# Designing a minibinder against methylated-DNA--protein-cysteine methyltransferase

The target is methylated-DNA--protein-cysteine methyltransferase from Anaeromyxobacter.

Target sequence: MSARLRYRSPVGILTVEASDEGVFGLSFGDRGPSRPGPSARARGHLDAAARALDDYFAGRPPSLPPLVLQGSAFQRRVWEALLAIPWGETRTYGEVAEALGAAGGARAVGGANHENPVAILVPCHRVVQARGRLGGYGGGVEVKRWLLAHEAAHGPVLRPA

Starting binder sequence: MSYLSEEEYERLKRTVRRFFDAEEEGDEEAVDEAFEEFIRFVTKTNRLKREIGSDDLSEEERARLKEVYEKSKAVKELILERLLRKLR

A model of the two together, with the target as the first chain:
């Protein structure tokens, strides 16, 4: 039994899902009404996700709640590599494959990128094709452009001296 | 600083103009190309800014990087405004 949060954002309604272990889903579109779930732990993860999304759309790099990324070992390695891509930067599918030691595996990385269960917070939108194409995106290419432009507009936060 | 001569800045302005022209014409391939060129430039700038705090930038280089960032921010805001309208 999972908890669900309907989140209104500049790119439309988002649906966030959590268990006691953490956030396991973030998708574009309305997947049903908000549901607090059976436990305070799951509700706490949804609250943390909402704060992360508030920060994200305010132009601040988010502090992530615990994530439960269910997939193959290869998929999880890809998703963890996405988390290393800094705010306001992009990588190509080939660059991600090389970072994982899977040179020539850009197509497999693309598949794993497409299967990302927690959009935005696991930043699959930061991975683009070579030759000036953005590539596909679960929320549509216009949302991908928006997210990239948003991050570009609010570049990395400068640390105090 | 290797990224922003006056010539490169003028090129960025032309790329932004091309983005809006292509959008008005409905040329999606040209929109993608112009947008990617813009994002590639900003990504390089953000990488350099992330490394700010090392001693390999002079005060003049740091000032120019800040100027580039502010100009590119204004351009980014115009693009973001257009994209948000489309998602409406």

All structures and binding effects described here are computed predictions, not laboratory measurements.

Variant 1. The starting binder, our first template, receives Ile39Phe. Ile39 lies in binder helix 2 and rests against the target's Leu148. The predicted outcome for binding is a decline. The variant cannot be placed reliably on the target, so its contacts are unknown. Both side chains are hydrophobic, which suggests that the ring's size or shape is the difficulty.

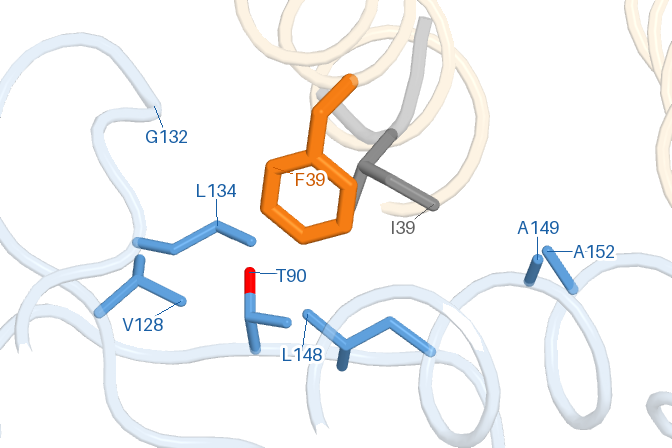
Ile39Phe near target Leu134, Leu148 and Ala152, with the old side chain gray, the new one orange and target residues blue. Dashes in these pictures mark polar contacts in a single prediction; the description keeps to bonds found in a majority of the models.

Variant 2. Ile39Glu and Lys49Arg alter helix 2 residues that touch the target's Leu148 and Leu158, respectively. Together they greatly weaken predicted binding, and no dependable arrangement of the complex emerges. Arginine preserves lysine's charge, whereas glutamate brings a charge to a hydrophobic contact, so Ile39Glu is the likelier cause.

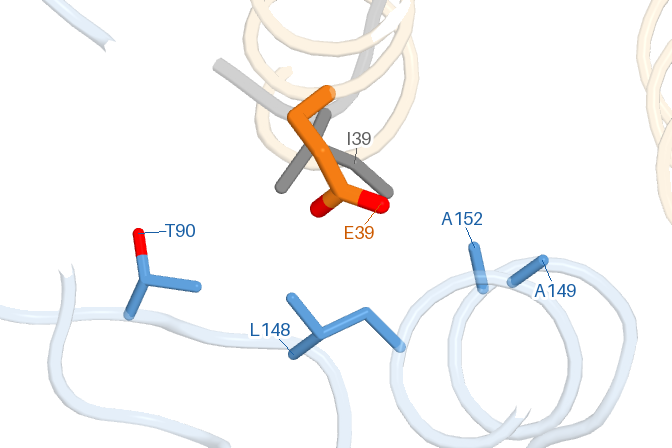
Ile39Glu beside target Thr90, Leu148, Ala149 and Ala152.

Variant 3. Ile39Val shortens the side chain facing target Leu148, and Arg47Leu replaces an arginine that forms a salt bridge with target Glu89 and a hydrogen bond to the Thr90 backbone. With both in place, the binder is predicted to underperform the template. Its position is uncertain, but lost packing or lost polar bonds could outweigh any relief from repulsion by target Arg91.

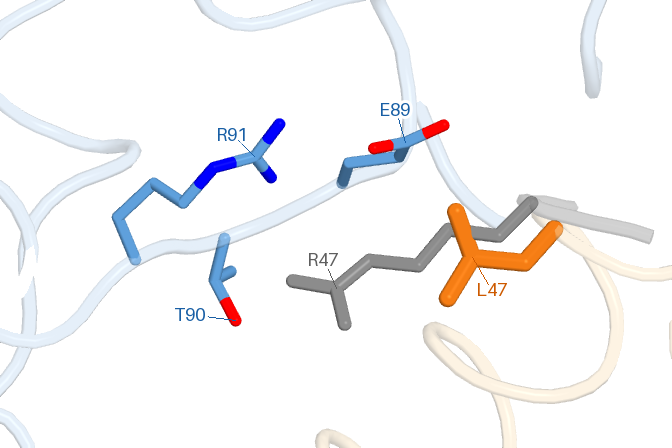
Arg47Leu, overlaid on the template's pose, with target Glu89, Thr90 and Arg91.

Variant 4. Asn46Asp changes a helix 2 residue that hydrogen-bonds to the backbone of target Gly88. In terms of predicted binding, it makes the binder far inferior to the template. No trustworthy pose results. Aspartate is nearly asparagine's shape, but its charged side chain cannot donate a hydrogen bond, so this position probably needs a donor or tolerates negative charge poorly.

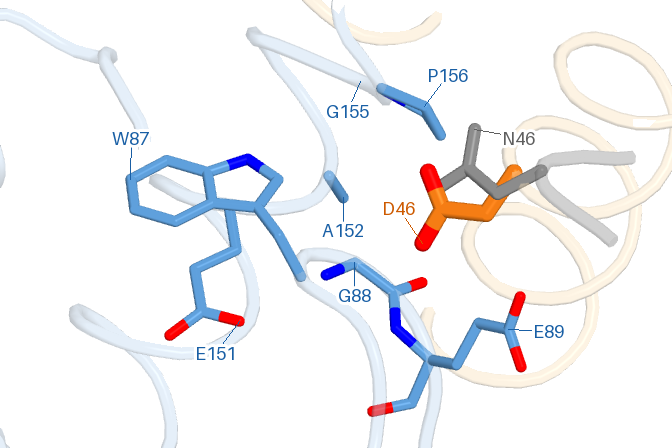
Asn46Asp, overlaid on the template's pose, with target Gly88, Glu89 and Glu151.

Variant 5. Three replacements are made in helix 2: Glu28Gly, Glu33Pro and Ile39Val. Glu28 sits near the similarly charged target Glu142, Glu33 has no consistent partner, and Ile39 meets target Leu148. The computed outcome is a decline in binding, with no reliable placement. Glycine and proline both tend to destabilize helices, though the shorter valine may also contribute.

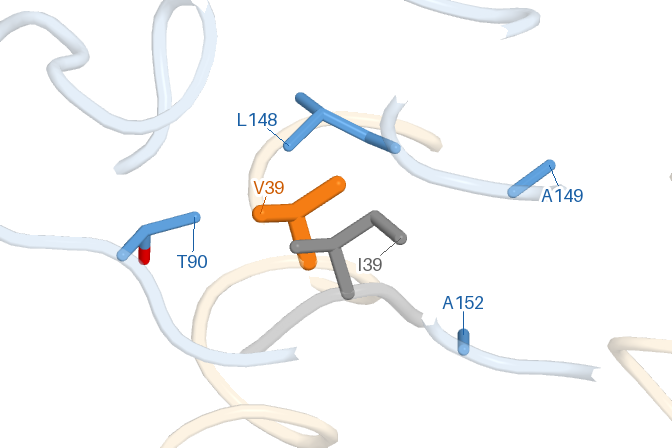
Ile39Val facing target Leu148, Ala149 and Ala152.

Variant 6. Val42Phe enlarges a helix 2 residue lying against target Ala152, while Leu80Val trims a helix 3 residue against target Trp146 and His150. The pair leaves predicted binding about as it is. Phe42 adds target Ala149, and Val80 keeps His150 but trades Trp146 for Ala149 and Ala153. Binder Arg47 also loses its backbone hydrogen bond, so gains and losses may cancel.

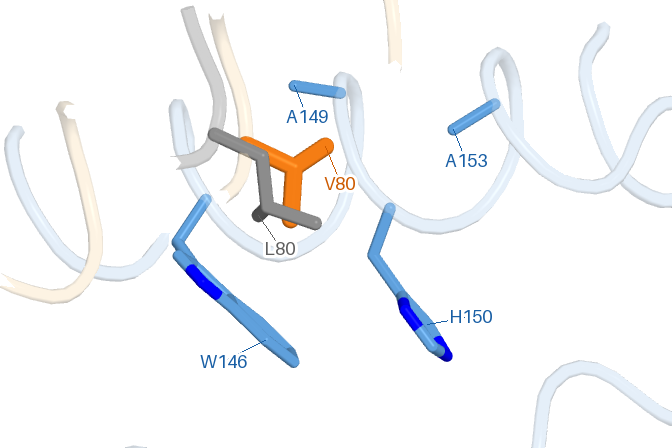
Leu80Val with target Trp146, Ala149, His150 and Ala153.

Variant 7. Glu28Leu, Glu36Ser and Asn46Asp replace residues that, respectively, lie near target Glu142, touch Gly132 and bond to the Gly88 backbone. With these in place, the binder falls far below the template in predicted binding. Its contacts cannot be assigned. Asn46Asp does similar damage alone and could account for the result, leaving the other two replacements unjudged.

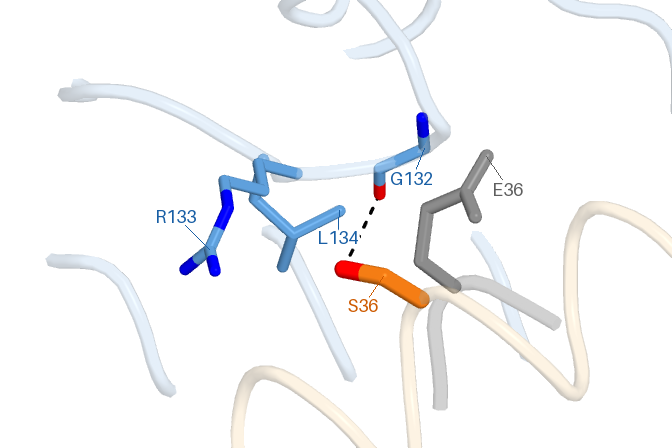
Glu36Ser beside target Gly132, Arg133 and Leu134.

Variant 8. Arg47Thr replaces the partner of target Glu89 and Thr90, and Leu87Trp enlarges a helix 3 residue nestled among target Val11, Glu142, Val143 and Trp146. For binding, the pair is expected to make the design far inferior to the template. There is no credible pose to inspect. Tryptophan may be too bulky here, and removing the salt bridge may add to the cost.

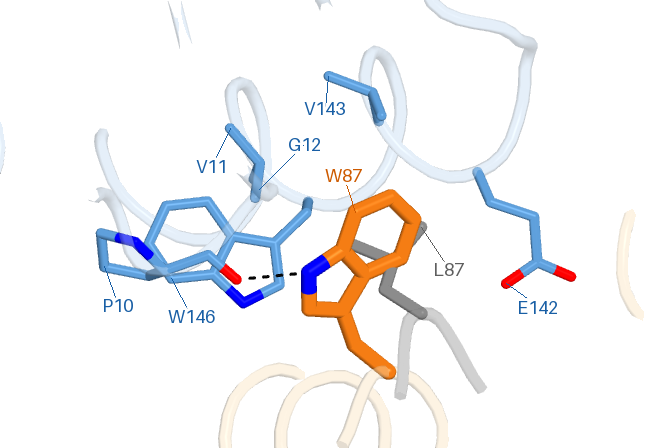
Leu87Trp among target Val11, Glu142, Val143 and Trp146.

Variant 9. A single replacement, Leu80Met, is made where the binder touches target Trp146 and His150. The predicted outcome is essentially no change. Methionine keeps both neighbours and adds Ala149, but the binder shifts. It gains packing against target Arg133 and Arg145 while losing contacts made by its own Glu36, Ile39 and Asn46, apparently an even exchange. The starting design remains the template.

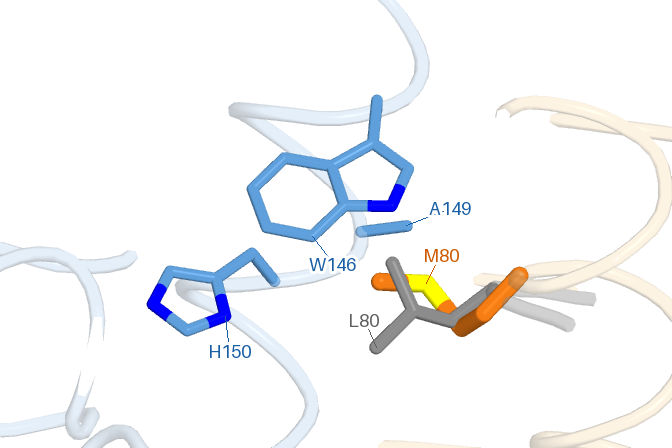
Leu80Met beside target Trp146, Ala149 and His150.

Variant 10. Thr43Arg, Asn46Thr and Lys76Tyr span helices 2 and 3. Thr43 touches target Glu89, Asn46 bonds to the Gly88 backbone, and Lys76 lies against Ala152 and Ala153, bonding to the former's backbone. The trio strengthens predicted binding and becomes the template. In a shifted pose, Arg43 takes over the bond to Gly88, Thr46 bonds to the Ala152 backbone, and Tyr76 rests on Ala153. Binder Ile39 moves from target Leu148 to Ala149 and Ala152. A closer fit over these small alanines may explain the gain, though no single replacement can be credited.

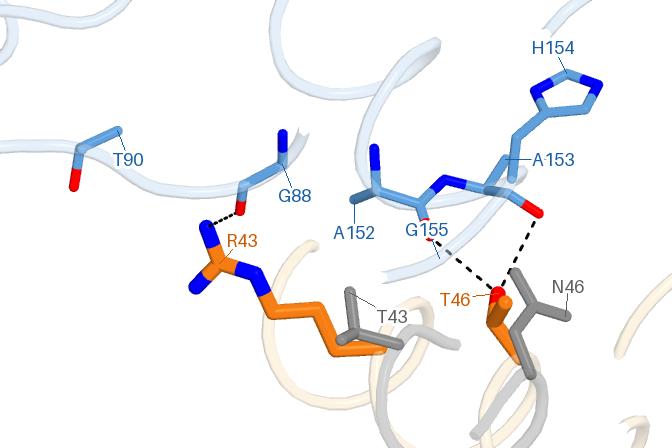
Asn46Thr and Thr43Arg near target Gly88, Ala152 and Gly155, with the old binder overlaid on the new pose.

Variant 11. Glu29Tyr, Asp32Gln and Thr46Leu all fall in helix 2. Glu29 grazes target Arg133, Asp32 forms a salt bridge with Arg145, and Thr46 bonds to the Ala152 backbone. With these replacements, the binder is predicted to underperform the template by a wide margin. Tyr29 and Gln32 both meet Arg133, and Gln32 also reaches Leu134, but Leu46 only brushes the target. The added packing probably cannot repay the lost salt bridge and hydrogen bond.

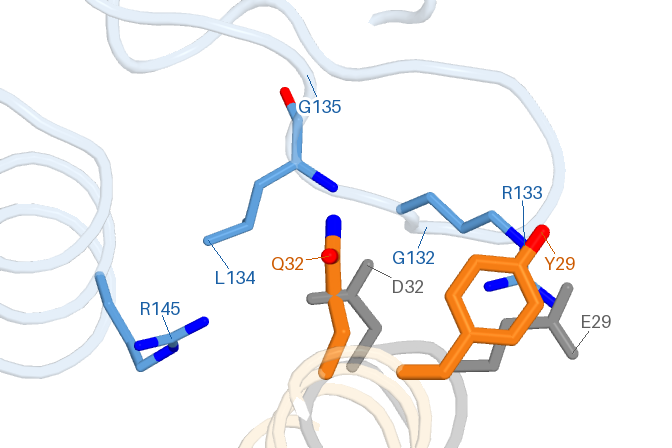
Asp32Gln and Glu29Tyr with target Arg133, Leu134 and Arg145.

Variant 12. Phe35Met and Phe38Leu remove two rings from helix 2. Phe35 sits against target Leu134, Arg145, Leu148 and Ala149, while Phe38 only skims Ala149. In modelled binding, the pair makes the binder far inferior to the template, and its placement becomes uncertain. Losing the broad contact of Phe35 is the likelier cause, although Phe38 may help support the binder's fold.

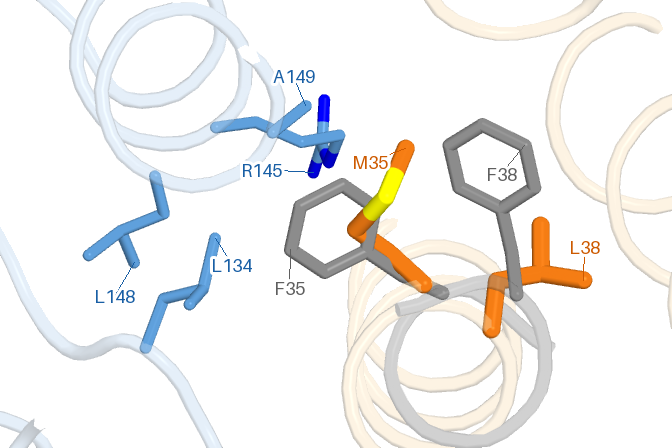
Phe35Met and Phe38Leu with target Leu134, Arg145, Leu148 and Ala149.

Variant 13. The binder receives Leu87Met, at a residue now touching target Val11, Glu142 and Val143. The computed outcome for binding is no appreciable change, and leucine stays. Methionine keeps those contacts and reaches Trp146 as well. This patch seems to accept a flexible hydrophobic side chain of similar size without rewarding it.

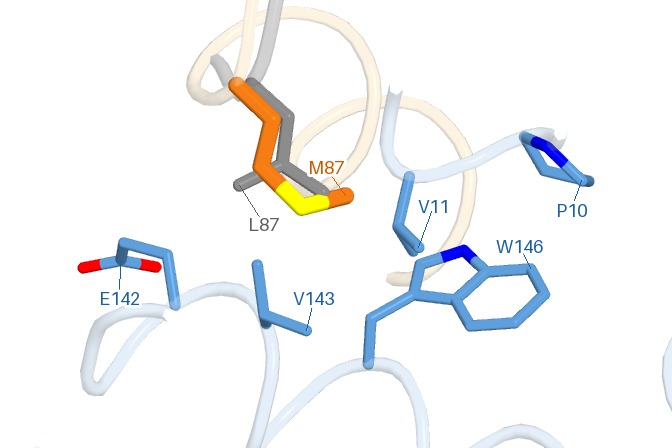
Leu87Met among target Val11, Glu142, Val143 and Trp146.

Variant 14. Val31Ala shrinks a helix 2 residue that hardly reaches target Arg145, and Leu65Ala shrinks a helix 3 residue with no persistent target contact. They leave predicted binding roughly unchanged and are not kept. Neither alanine gains a partner. Binder Asp32 adds a hydrogen bond to the target's Leu134 backbone while binder Glu28 loses a salt bridge to Arg145, changes that may offset each other.

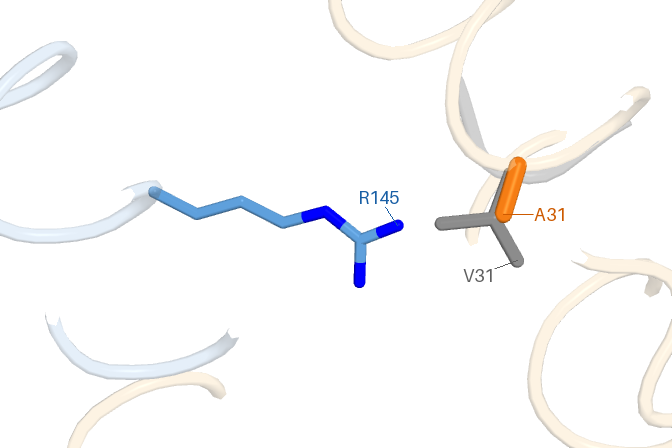
Val31Ala next to target Arg145.

Variant 15. Glu36Asn changes a residue lying against target Gly132, and Thr46Lys replaces one that bonds to the Ala152 backbone and touches Gly155. With both in place, the binder outperforms the template in predicted binding and succeeds it. Asn36 hydrogen-bonds to the Gly132 backbone, and Lys46 to the backbones of Ala152, His154 and Gly155. Binder Asp32 also gains a bond to the Leu134 backbone. Lysine's positive amine plausibly suits the exposed carbonyls where the target helix ends, but either replacement could carry the gain.

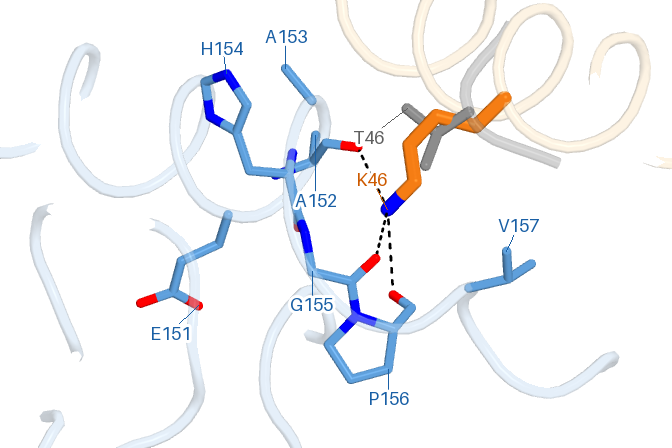
Thr46Lys with target Ala152, His154, Gly155 and Val157.

Variant 16. Glu29Ala and Arg50Leu remove two charges from helix 2, where Glu29 just reaches target Arg133 and Arg50 lies against Val157. In terms of predicted binding, they make the binder superior to the template, and both are carried forward. Ala29 remains marginal, Leu50 keeps the Val157 contact, and binder Arg47 now meets target Pro160. Leucine may be a better partner for the nonpolar valine, but the contacts change too little to settle the cause.

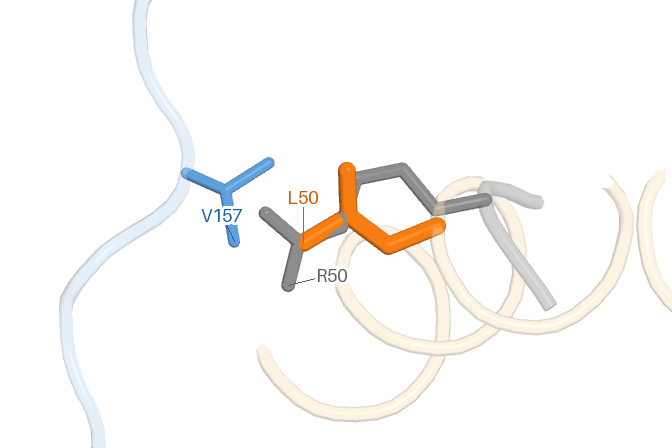
Arg50Leu against target Val157.

Variant 17. Leu80Met is made again, now in a template whose Leu80 rests only on target Ala149. The predicted outcome is an improvement, and the replacement is kept. Met80 spans target Trp146, Ala149 and His150. In variant 9, where this replacement is neutral, leucine already reaches both rings. Here the longer methionine probably recovers packing that leucine no longer provides, so a replacement's value can depend on its template.

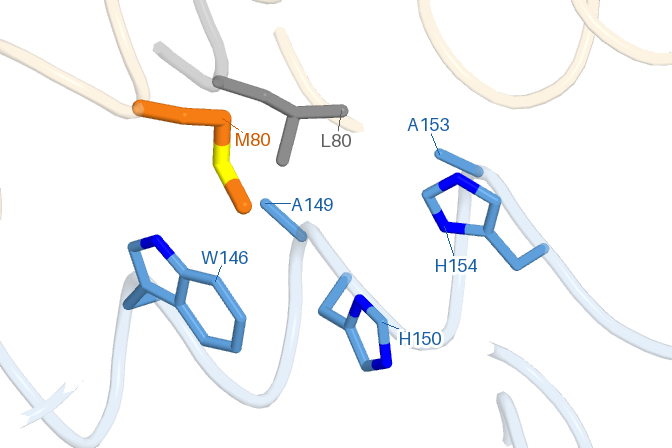
Leu80Met with target Trp146, Ala149, His150, Ala153 and His154.

The best design overall is variant 17, which is predicted to bind far better than the start. Relative to the starting sequence, it carries Glu29Ala, Glu36Asn, Thr43Arg, Asn46Lys, Arg50Leu, Lys76Tyr and Leu80Met.

Final binder sequence: MSYLSEEEYERLKRTVRRFFDAEEEGDEAAVDEAFNEFIRFVRKTKRLKLEIGSDDLSEEERARLKEVYEKSKAVYELIMERLLRKLR

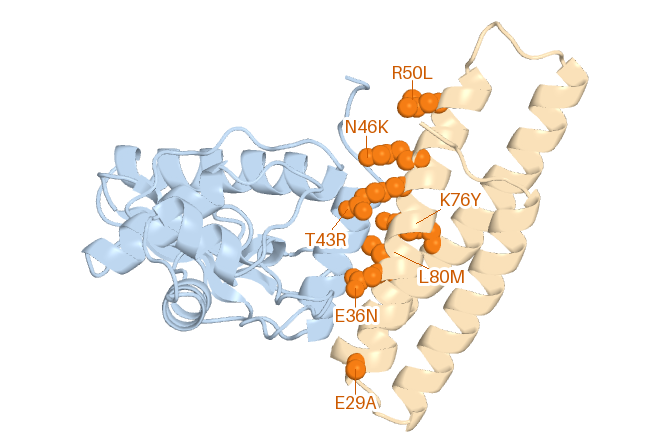
The whole final complex, with the target pale blue, the binder pale orange and side chains that differ from the start shown as orange spheres.

For this target, the predictions favor hydrophobic coverage of the helix running from Glu142 to Ala153. Binder helix 2 supplies an aromatic ring at position 35, isoleucine at 39 and a nonpolar residue at 42. Helix 3 adds Tyr76, a long, flexible Met80, and leucines at 83 and 84 beside target Trp146. Leucine or methionine suits binder position 87, by target Val11 and Val143, while binder Leu50 covers target Val157.

Around that core, the predictions favor hydrogen-bond donors facing the target's backbone: binder Asn36 toward Gly132, Arg43 toward Gly88, and Lys46 toward the helix end at Ala152. They also retain acidic side chains at binder positions 28 and 32, opposite target Arg145. Most of these preferences are inferred from grouped replacements or from contacts alone.

The clearest things to avoid are aspartate at binder position 46 and phenylalanine at 39, each of which lowers predicted binding by itself. With less certainty, because they come in groups, the predictions also disfavor glutamate or valine at 39, tryptophan at 87, helix-breaking residues in helix 2, and giving up the Phe35 ring or the Asp32 salt bridge.